# An antibody Fv against an archaeal sigma-70 region 4 domain protein

The target is an archaeal RNA polymerase sigma factor 70 region 4 type 2 domain-containing protein: MANRKREREQGKNDSKATAMQQSAEILLPTHIFQDRQVSVLEAISEFMKDSMGLTYHEIAVMLNRDDRTIWTCYNRAREKRKK

The starting binder is an antibody Fv: VH: EVQLQQSGAELVKPGASVKLSCTASGFTFTDYVMHWVKQRPEQGLEWIGRIDSEEGSIKYDPKFQGKATITADTSSNTAYLQLSSLTSEDTAVYYCARSFLTGYWGQGTTLTVSS VL: DIVLTQSQKFMSTSVGDRVSVTCKASQNAGGLMAWYQQKPGQSPKALIYSVINRHSGVPDRFTGSGSGTDFTLTISNVQSEDLAEYFCQQTDGAIVTFGGGTKLEIK

A model of the two together, with the target as the first chain:
Amino acid sequence: MANRKREREQGKNDSKATAMQQSAEILLPTHIFQDRQVSVLEAISEFMKDSMGLTYHEIAVMLNRDDRTIWTCYNRAREKRKK
Amino acid sequence: EVQLQQSGAELVKPGASVKLSCTASGFTFTDYVMHWVKQRPEQGLEWIGRIDSEEGSIKYDPKFQGKATITADTSSNTAYLQLSSLTSEDTAVYYCARSFLTGYWGQGTTLTVSS
Amino acid sequence: DIVLTQSQKFMSTSVGDRVSVTCKASQNAGGLMAWYQQKPGQSPKALIYSVINRHSGVPDRFTGSGSGTDFTLTISNVQSEDLAEYFCQQTDGAIVTFGGGTKLEIK
């Protein structure tokens, strides 16, 4: 019984419509938030892209965001680092 | 259904090159990173590298730079691993895998390098 | 590169037992540790991603834990079909490394 319930919930988590019940945990190092010129979502997007090696789509799914939002945040972080 | 279908076994001579393929179905190919992994008999798993075909970036383990070339053809949903200057140390099973977070692996391709 | 060490190359256990497979990283591996099961003659199968998250279809008896440099895959109520080799895997800077593997034998 529990495995079937968990499997249904996980199947729903593969859909954007049910992403609010996602239980995955990702640990983020606090140092990525130290640059005050970079927003929180920008820092997370940059870390997940560069350190975790994920695609924009994978990041968007994990954060329940649109792919384009992640692309924008990543590129804004990159531009801010150029200074 | 997510599937990664790899090309058939290869028997090649030392010094040659070989190109292995991995054809994806059941998902949008550019949404996920494709990885290549080597496994020799009684050896562990060795990561070769990956390709992000969404933006065209490629990364290799330093041990495979110069040995391996990873490419992809998004029109055919196929990732490729080319191995050059083959030696007996290249005899192994080679796996493709879609993004480790989602956990799908191909069936493996056996490469035998023998005189 | 982060080196992953699985100090136990072989472990032997009995059906119904609880066994823990350990993986030690050469430096802080963060939250990207994963675990794979490979049965003889088969491709690896994903068990755990991001330290604690079970992949779809993986039984509850498989549990991931750990942080920093020390990570564990625990198999409770071991079953005969758990005869396999278990590998840890991490990602850092988009570079992936695997542990050397732990072969679990069932008496």
């Amino acid at each position: 019984m529990a495995n079937r319930k968990r499997e249904r919930e996980q199947g729903k988590n593969d859909s954007k419509a049910t992403a609010m019940q996602q239980s995955a945990e990702i640990l983020l190092p606090t140092h990525i938030f130290q640059d005050r010129q970079v927003s929180v979502l920008e820092a997370i997007s940059e870390f997940m892209k560069d350190s975790m090696g994920l695609t924009y789509h994978e990041i968007a799914v994990m954060l329940n965001r649109d792919d384009r939002t992640i692309w924008t945040c990543y590129n804004r972080a990159r531009e801010k680092r150029k200074k | 259904e997510v599937q990664l279908q790899q090309s058939g076994a290869e028997l090649v001579k030392p010094g040659a090159s070989v190109k292995l393929s991995c054809t994806a179905s059941g998902f949008t190919f550019t949404d996920y990173v494709m990885h290549w992994v080597k496994q020799r008999p009684e050896q562990g798993l060795e990561w070769i590298g990956r390709i992000d075909s969404e933006e065209g970036s490629i990364k290799y383990d330093p041990k495979f730079q110069g040995k391996a070339t990873i490419t992809a053809d998004t029109s055919s949903n196929t990732a490729y691993l080319q191995l050059s200057s083959l030696t007996s140390e290249d005899t192994a099973v080679y796996y493709c895998a879609r993004s480790f977070l989602t956990g799908y692996w191909g069936q493996g391709t056996t490469l035998t390098v023998s005189s | 590169d982060i080196v992953l060490t699985q100090s136990q190359k072989f472990m032997s256990t009995s059906v119904g037992d609880r066994v823990s497979v350990t993986c030690k990283a050469s430096q802080n591996a963060g939250g990207l540790m994963a675990w794979y099961q490979q049965k003889p003659g088969q491709s690896p199968k994903a068990l755990i991603y991001s330290v604690i998250n079970r992949h779809s279809g993986v039984p509850d008896r498989f549990t991931g834990s750990g942080s920093g440099t020390d990570f564990t895959l625990t198999i409770s109520n071991v079953q005969s079909e758990d005869l396999a080799e278990y590998f840890c895997q991490q990602t850092d800077g988009a570079i992936v490394t695997f542990g050397g593997g732990t072969k679990l034998e069932i008496k």

## The site

The site spans a target loop from Ala24 to Pro29 and a mostly helical stretch from Phe47 to Met62, which turns at Gly53 to Thr55. Initially, the light chain meets the loop and target Ser51 and Met52, while the heavy chain faces Lys49 and the surface from Leu54 onward. Residues are numbered sequentially along each chain, without an antibody numbering scheme.

All structures and binding effects described here are computed, and none is measured. Each variant is compared with the parent sequence, meaning the best design up to that point.

## Light-chain CDR1 and CDR2

Should light-chain p.Gly30Asp be adopted, the target is predicted to be held more tightly. Glycine makes no steady contact from this CDR1 position, whereas aspartate rests against target Pro29 and Phe47 and hydrogen-bonds to His31. Elsewhere, heavy-chain Asp31 gains a hydrogen bond to target His57, and light-chain Ser50 meets Ile26. A short hydrogen-bond acceptor appears to suit this previously unused spot, and Asp30 joins the parent sequence.

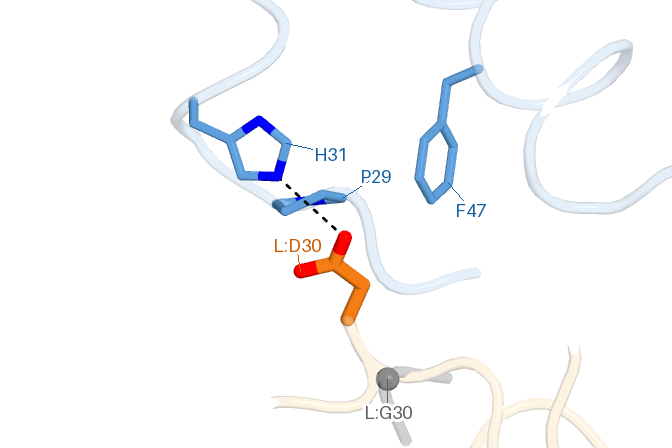
Light-chain p.Gly30Asp beside target Pro29, His31 and Phe47, with the old side chain in gray, the new in orange and target residues in blue. Dashes in these pictures mark polar contacts in a single prediction; the discussion ignores those that don't recur across predictions.

Light-chain p.Asp30Tyr, compared with the parent sequence, is predicted to reduce affinity. The ring lies against target Pro29 and His31, but the His31 hydrogen bond and the Phe47 contact disappear. Aromatic packing seems a poor exchange for a well-placed carboxylate, so Asp30 stays.

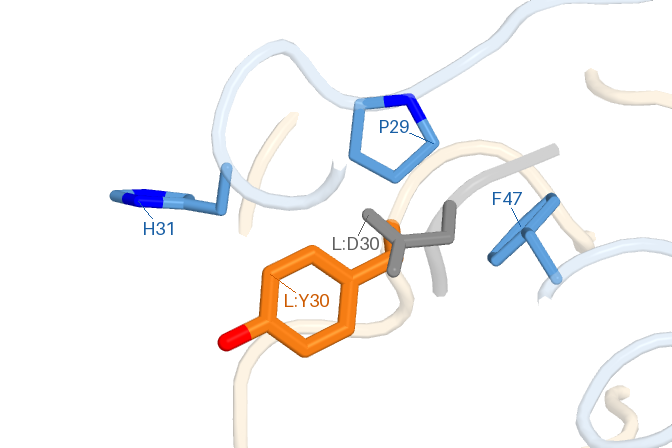
Light-chain p.Asp30Tyr with target Pro29, His31 and Phe47.

The light-chain p.Asp30Leu variant is modelled to bind less tightly than the parent sequence. Leucine resembles aspartate in shape, but its side chain cannot hydrogen-bond and touches only target Pro29. Light-chain Ser50 also loses its contact with Ile26. Together with the tyrosine result, this suggests that the bond to His31 matters more than hydrophobic surface. Asp30 is again retained.

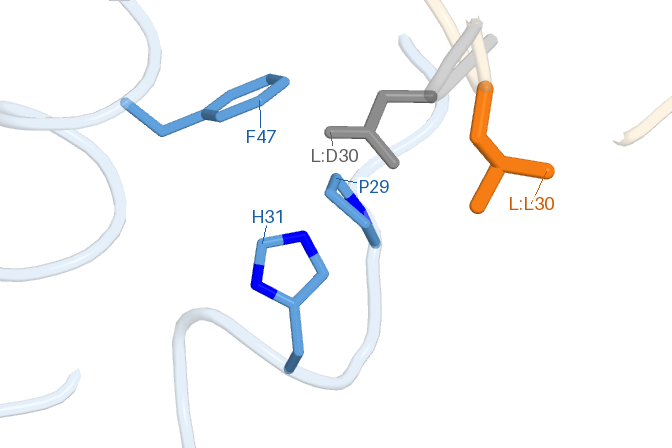
Light-chain p.Asp30Leu with target Pro29, His31 and Phe47.

Consider light-chain p.Asn53Ser, which is expected to help binding. This CDR2 residue keeps its hydrogen bond to the backbone of target Glu25, although it no longer packs against that residue. Light-chain Ser50 gains a hydrogen bond to the Leu27 backbone, and heavy-chain Phe100 meets target Leu54. The shorter side chain may let the surfaces settle more closely, and Ser53 is carried forward.

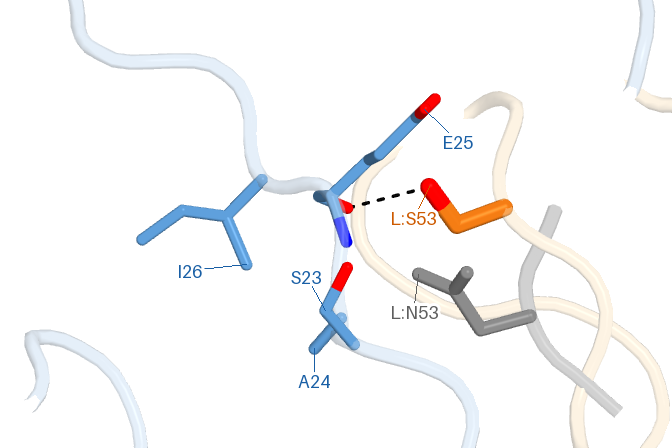
Light-chain p.Asn53Ser alongside target Ser23, Ala24, Glu25 and Ile26.

## Heavy-chain CDR3 at target Glu58

Introducing heavy-chain p.Ser99Lys greatly decreases predicted affinity. Serine hydrogen-bonds to target Glu58, and lysine might seem a natural partner for that acid, yet it forms no salt bridge and only grazes Met52. Light-chain Asp30 also loses hold of target His31, despite new contacts from light-chain Ile52 to Leu27 and Gly93 to Asp50. The long side chain probably does not fit, and Ser99 remains.

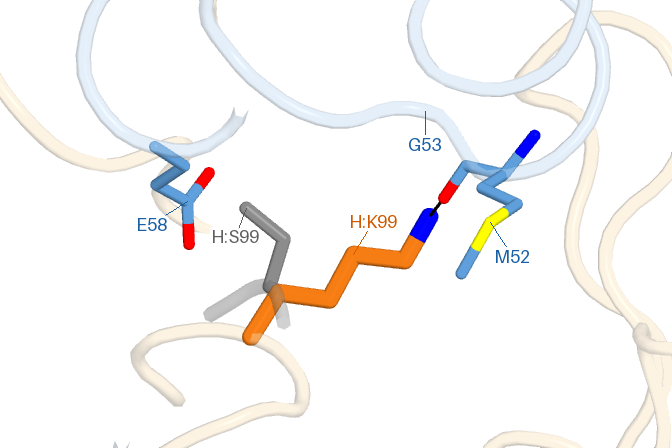
Heavy-chain p.Ser99Lys with target Met52, Gly53 and Glu58.

Between the heavy-chain p.Ser99Tyr variant and the parent sequence, the variant is the weaker predicted binder. Tyrosine packs against target Leu54 and Glu58, but its hydroxyl does not reproduce serine's hydrogen bond. Both larger replacements forfeit that bond, which suggests that a donor is needed close to the binder's backbone. Serine is kept.

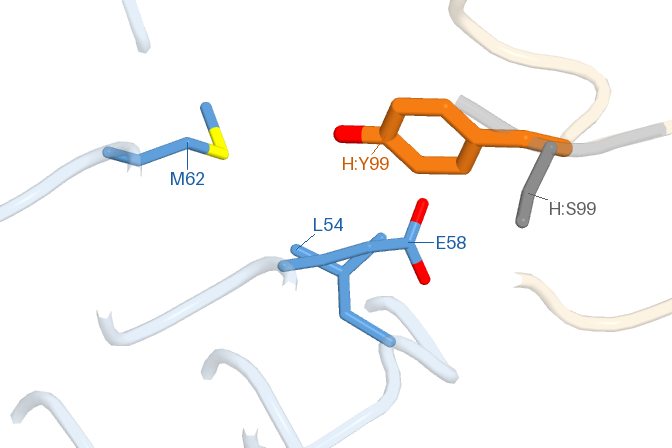
Heavy-chain p.Ser99Tyr with target Leu54, Glu58 and Met62.

## Heavy-chain CDR2 and other contact loops

Should heavy-chain p.Tyr32Asn/p.Glu54Thr and light-chain p.Tyr49Trp be adopted together, the target is expected to be held far more weakly. In the parent sequence, Tyr32 of CDR1 leans on target Glu58, and Glu54 of CDR2 hydrogen-bonds to the backbone of Tyr56 and His57. Framework Tyr49 rests on target Ile26. The variant has no reliable modelled placement, so its contacts cannot be read and no single substitution can be blamed. None is kept.

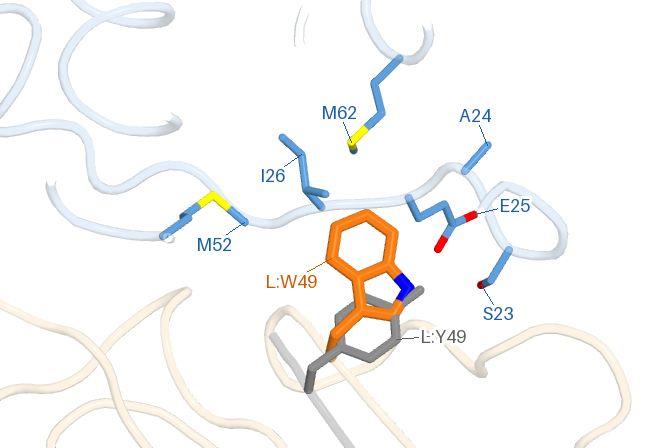
Light-chain p.Tyr49Trp with target Ser23 to Ile26, Met52 and Met62.

Heavy-chain p.Glu54Arg/p.Glu55Asp with light-chain p.Leu32Ser is predicted to reduce affinity sharply. In the parent sequence, Glu55 forms a salt bridge with target Lys49, and Leu32 covers Phe47, Ser51 and Met52. Reversing the charge at position 54 could disrupt its backbone hydrogen bonds, while serine removes hydrophobic surface. These remain conjectures because the variant's position on the target is uncertain, and the parent sequence stands.

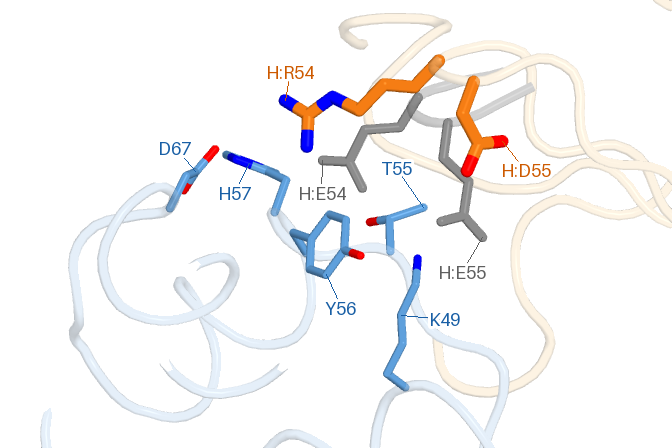
Heavy-chain p.Glu54Arg/p.Glu55Asp, overlaid on the earlier design's pose, with target Lys49, Thr55, Tyr56, His57 and Asp67.

The variant combining heavy-chain p.Glu55Asp with light-chain p.Val51Ile/p.Gly93Leu is computed to bind more tightly than the parent sequence. Asp55 preserves the salt bridge to target Lys49, and Ile51 packs against Leu27 as valine does. Leu93 in CDR3, like glycine, only brushes target Asp50 and Ser51. These similar contacts neither explain the gain nor single out its source, though the shorter acid is evidently tolerated in this setting. All three substitutions are carried forward.

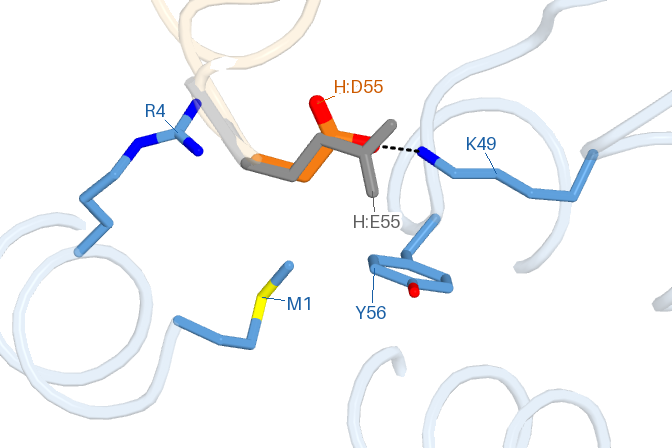
Heavy-chain p.Glu55Asp, with the old binder overlaid on the new pose, near target Met1, Arg4, Lys49 and Tyr56.

## The target's hydrophobic surface and its margins

Take heavy-chain p.Leu101Phe, which leaves predicted binding about the same. Leucine in CDR3 lies against target Leu54 and Met62, whereas phenylalanine meets Met52 and the binder shifts on the target. One hydrophobic contact seems to stand in for another without net benefit, so Leu101 stays.

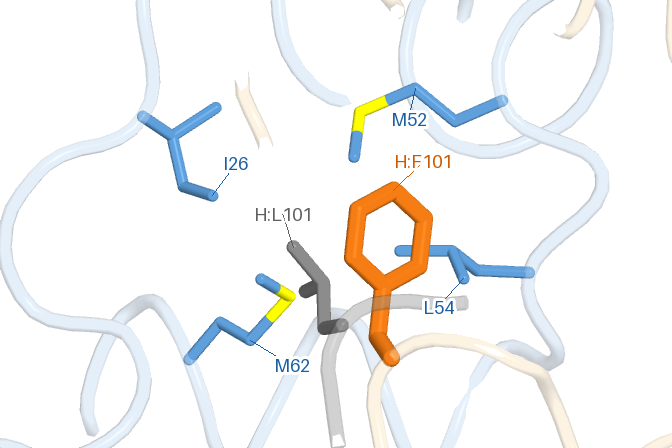
Heavy-chain p.Leu101Phe among target Ile26, Met52, Leu54 and Met62.

Introducing light-chain p.Tyr49Phe leaves predicted affinity essentially unchanged. The ring still rests on target Ile26, although the Ala24 contact is lost, as is a salt bridge between heavy-chain Glu54 and target Lys49. The hydroxyl appears dispensable, but removing it offers no advantage, and Tyr49 is retained.

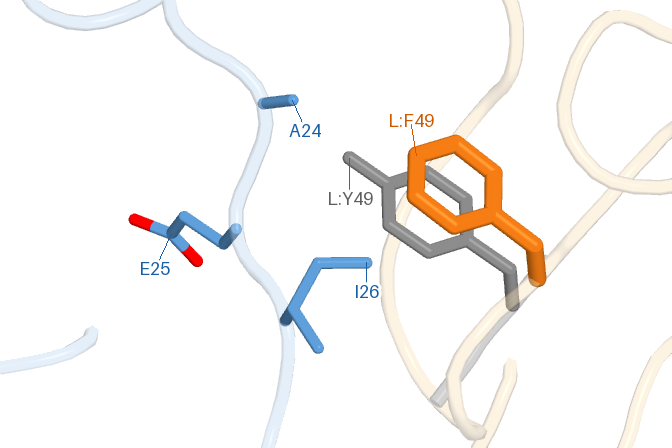
Light-chain p.Tyr49Phe beside target Ala24, Glu25 and Ile26.

Set against the parent sequence, heavy-chain p.Phe100Ile with light-chain p.Leu32Lys/p.Ile52Glu gives weaker modelled binding. Ile100 trades target Leu54 for Glu58, Val61 and Met62, with a backbone hydrogen bond to Glu58. Lys32 keeps leucine's neighbours but brings a charge beside Phe47 and Met52, while Glu52 largely gives up isoleucine's packing on Leu27. Some contacts form elsewhere, but heavy-chain Arg50 leaves target Gly53 and Glu54 loses Lys49. Placing charges against hydrophobic residues is a plausible cost, though no substitution is isolated, and none is kept.

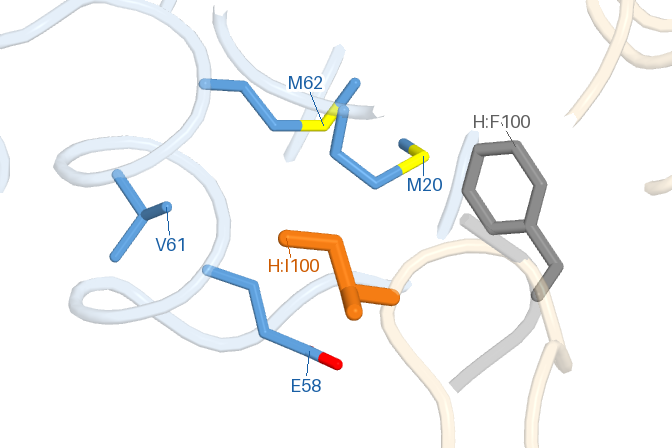
Heavy-chain p.Phe100Ile, with the old binder overlaid on the new pose, near target Met20, Glu58, Val61 and Met62.

## The heavy-chain loops and light-chain CDR2 and CDR3

Should heavy-chain p.Glu54Gln and light-chain p.Ile52Phe/p.Ala94Gly be adopted, the predicted hold on the target weakens. Gln54 still bonds to the backbone of target Tyr56 and His57 and removes a like charge near Asp67, but loses the Lys49 salt bridge and Thr55 packing. Phe52 still meets Leu27, and Gly94 retains the backbone bonds to Asp50 and Ser51. The light chain gains contacts with target Glu25, while hydrogen bonds from heavy-chain Arg50 to Gly53 and light-chain Ser50 to Leu27 disappear. The cost cannot be assigned to one substitution, and the parent sequence stands.

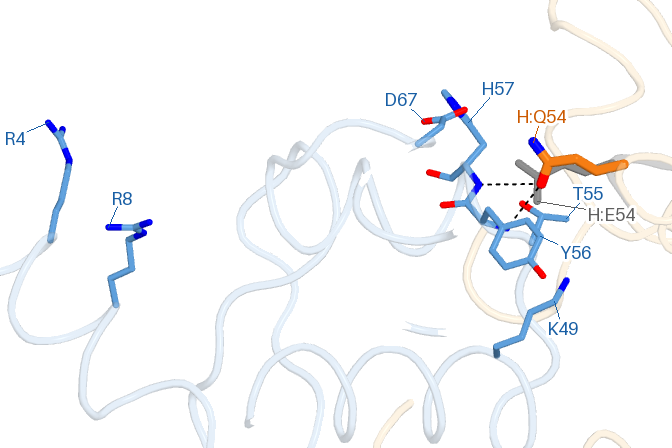
Heavy-chain p.Glu54Gln with target Arg4, Arg8, Lys49, Thr55, Tyr56, His57 and Asp67.

Heavy-chain p.Thr102Leu, compared with the parent sequence, is predicted to enhance affinity. Neither residue touches the target steadily, so the effect is presumably indirect, perhaps through the shape of CDR3. Nearby Phe100 gains a backbone hydrogen bond to target Glu58. Heavy-chain Glu54 loses its salt bridge to Lys49, suggesting that this particular pairing is not essential. Leu102 enters the parent sequence.

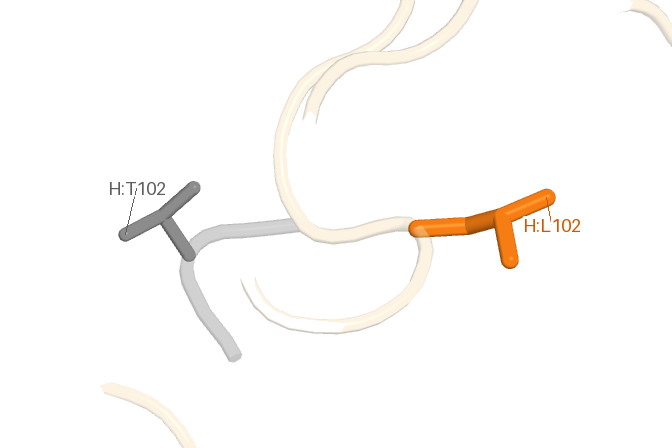
Heavy-chain p.Thr102Leu, with the old binder overlaid on the new pose and no target residue near enough to be drawn.

The heavy-chain p.Asp55Trp variant is expected to bind far less tightly than the parent sequence. Tryptophan packs against target Tyr56 and Trp71 but surrenders the salt bridge to Lys49. Neighbouring heavy-chain Glu54 also loses its contacts with Thr55 and Tyr56, including the hydrogen bond to the Tyr56 backbone. The bulky ring probably disturbs this acidic loop as well as removing a charge, so Asp55 stays.

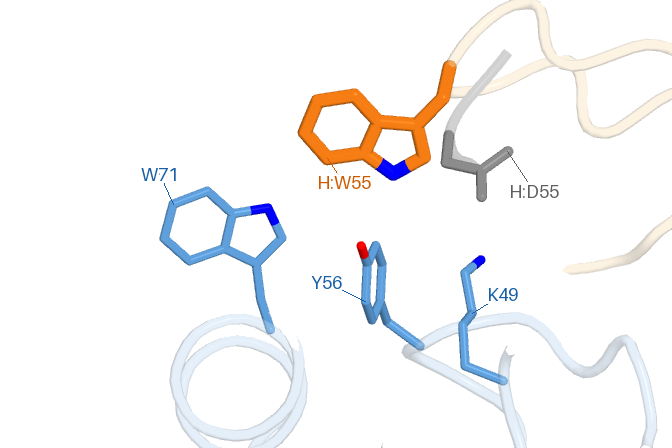
Heavy-chain p.Asp55Trp with target Lys49, Tyr56 and Trp71.

Consider heavy-chain p.Tyr32Phe/p.Val33Ile with light-chain p.Ser53Asp, a combination predicted to hurt binding severely. In the parent sequence, Tyr32 packs on target Glu58, Val33 skims Gly53 and Thr55, and Ser53 bonds to the Glu25 backbone. Aspartate might be repelled by Glu25, or isoleucine might crowd the target's turn. With no dependable model of the complex, the cause stays unresolved, and none of the three is kept.

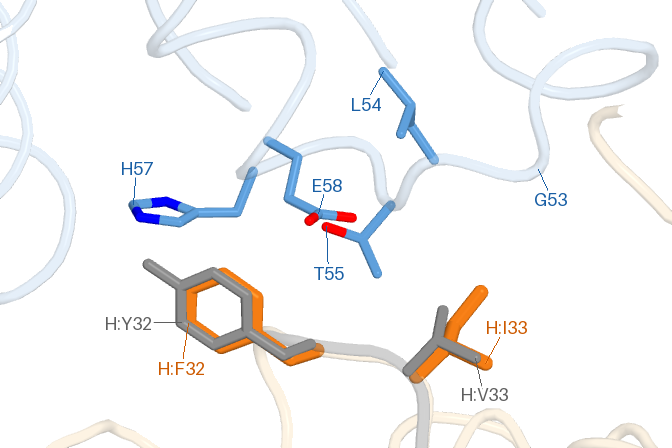
Heavy-chain p.Tyr32Phe/p.Val33Ile, overlaid on the earlier design's pose, with target Gly53, Leu54, Thr55, His57 and Glu58.

## The whole interface

The best design carries heavy-chain p.Glu55Asp/p.Thr102Leu and light-chain p.Gly30Asp/p.Val51Ile/p.Asn53Ser/p.Gly93Leu. It is predicted to bind far better than the starting Fv, and its interface is modelled with confidence.

Its sequence is: VH: EVQLQQSGAELVKPGASVKLSCTASGFTFTDYVMHWVKQRPEQGLEWIGRIDSEDGSIKYDPKFQGKATITADTSSNTAYLQLSSLTSEDTAVYYCARSFLLGYWGQGTTLTVSS VL: DIVLTQSQKFMSTSVGDRVSVTCKASQNADGLMAWYQQKPGQSPKALIYSIISRHSGVPDRFTGSGSGTDFTLTISNVQSEDLAEYFCQQTDLAIVTFGGGTKLEIK

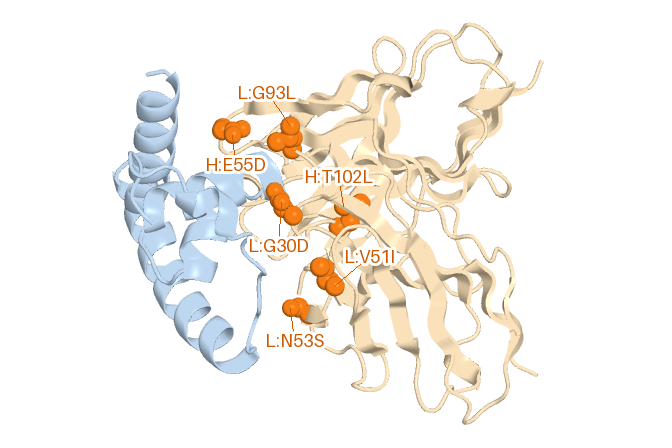
The final complex, with the target in pale blue, the binder in pale orange and side chains that differ from the start as orange spheres.

The predictions favor small polar side chains at precise positions: light-chain Asp30 for target His31, light-chain Ser53 for the Glu25 backbone, and heavy-chain Ser99 for Glu58. They also favor an acidic heavy-chain CDR2, where Asp52 and Asp55 pair with target Lys49 and Glu54 bonds to the backbone of Tyr56 and His57. In the final model, heavy-chain Glu54 and Asp31 also pair with target Arg8.

Hydrophobic residues cover the surface between these polar contacts. Heavy-chain Phe100 meets target Ile26, Met52, Leu54 and Met62. Light-chain Leu32 covers Phe47 and Met52, Ile51 meets Leu27, and either tyrosine or phenylalanine at position 49 serves Ile26. Light-chain Ala94 adds backbone bonds to target Asp50 and Ser51, and heavy-chain Leu102 is favored without any steady contact.

The predictions disfavor trading a hydrogen bond or salt bridge for bulk at light-chain position 30 or heavy-chain positions 55 and 99. More tentatively, since the evidence comes from combined substitutions, they favor keeping heavy-chain Tyr32 and Glu54 and keeping charges off light-chain positions 32, 52 and 53.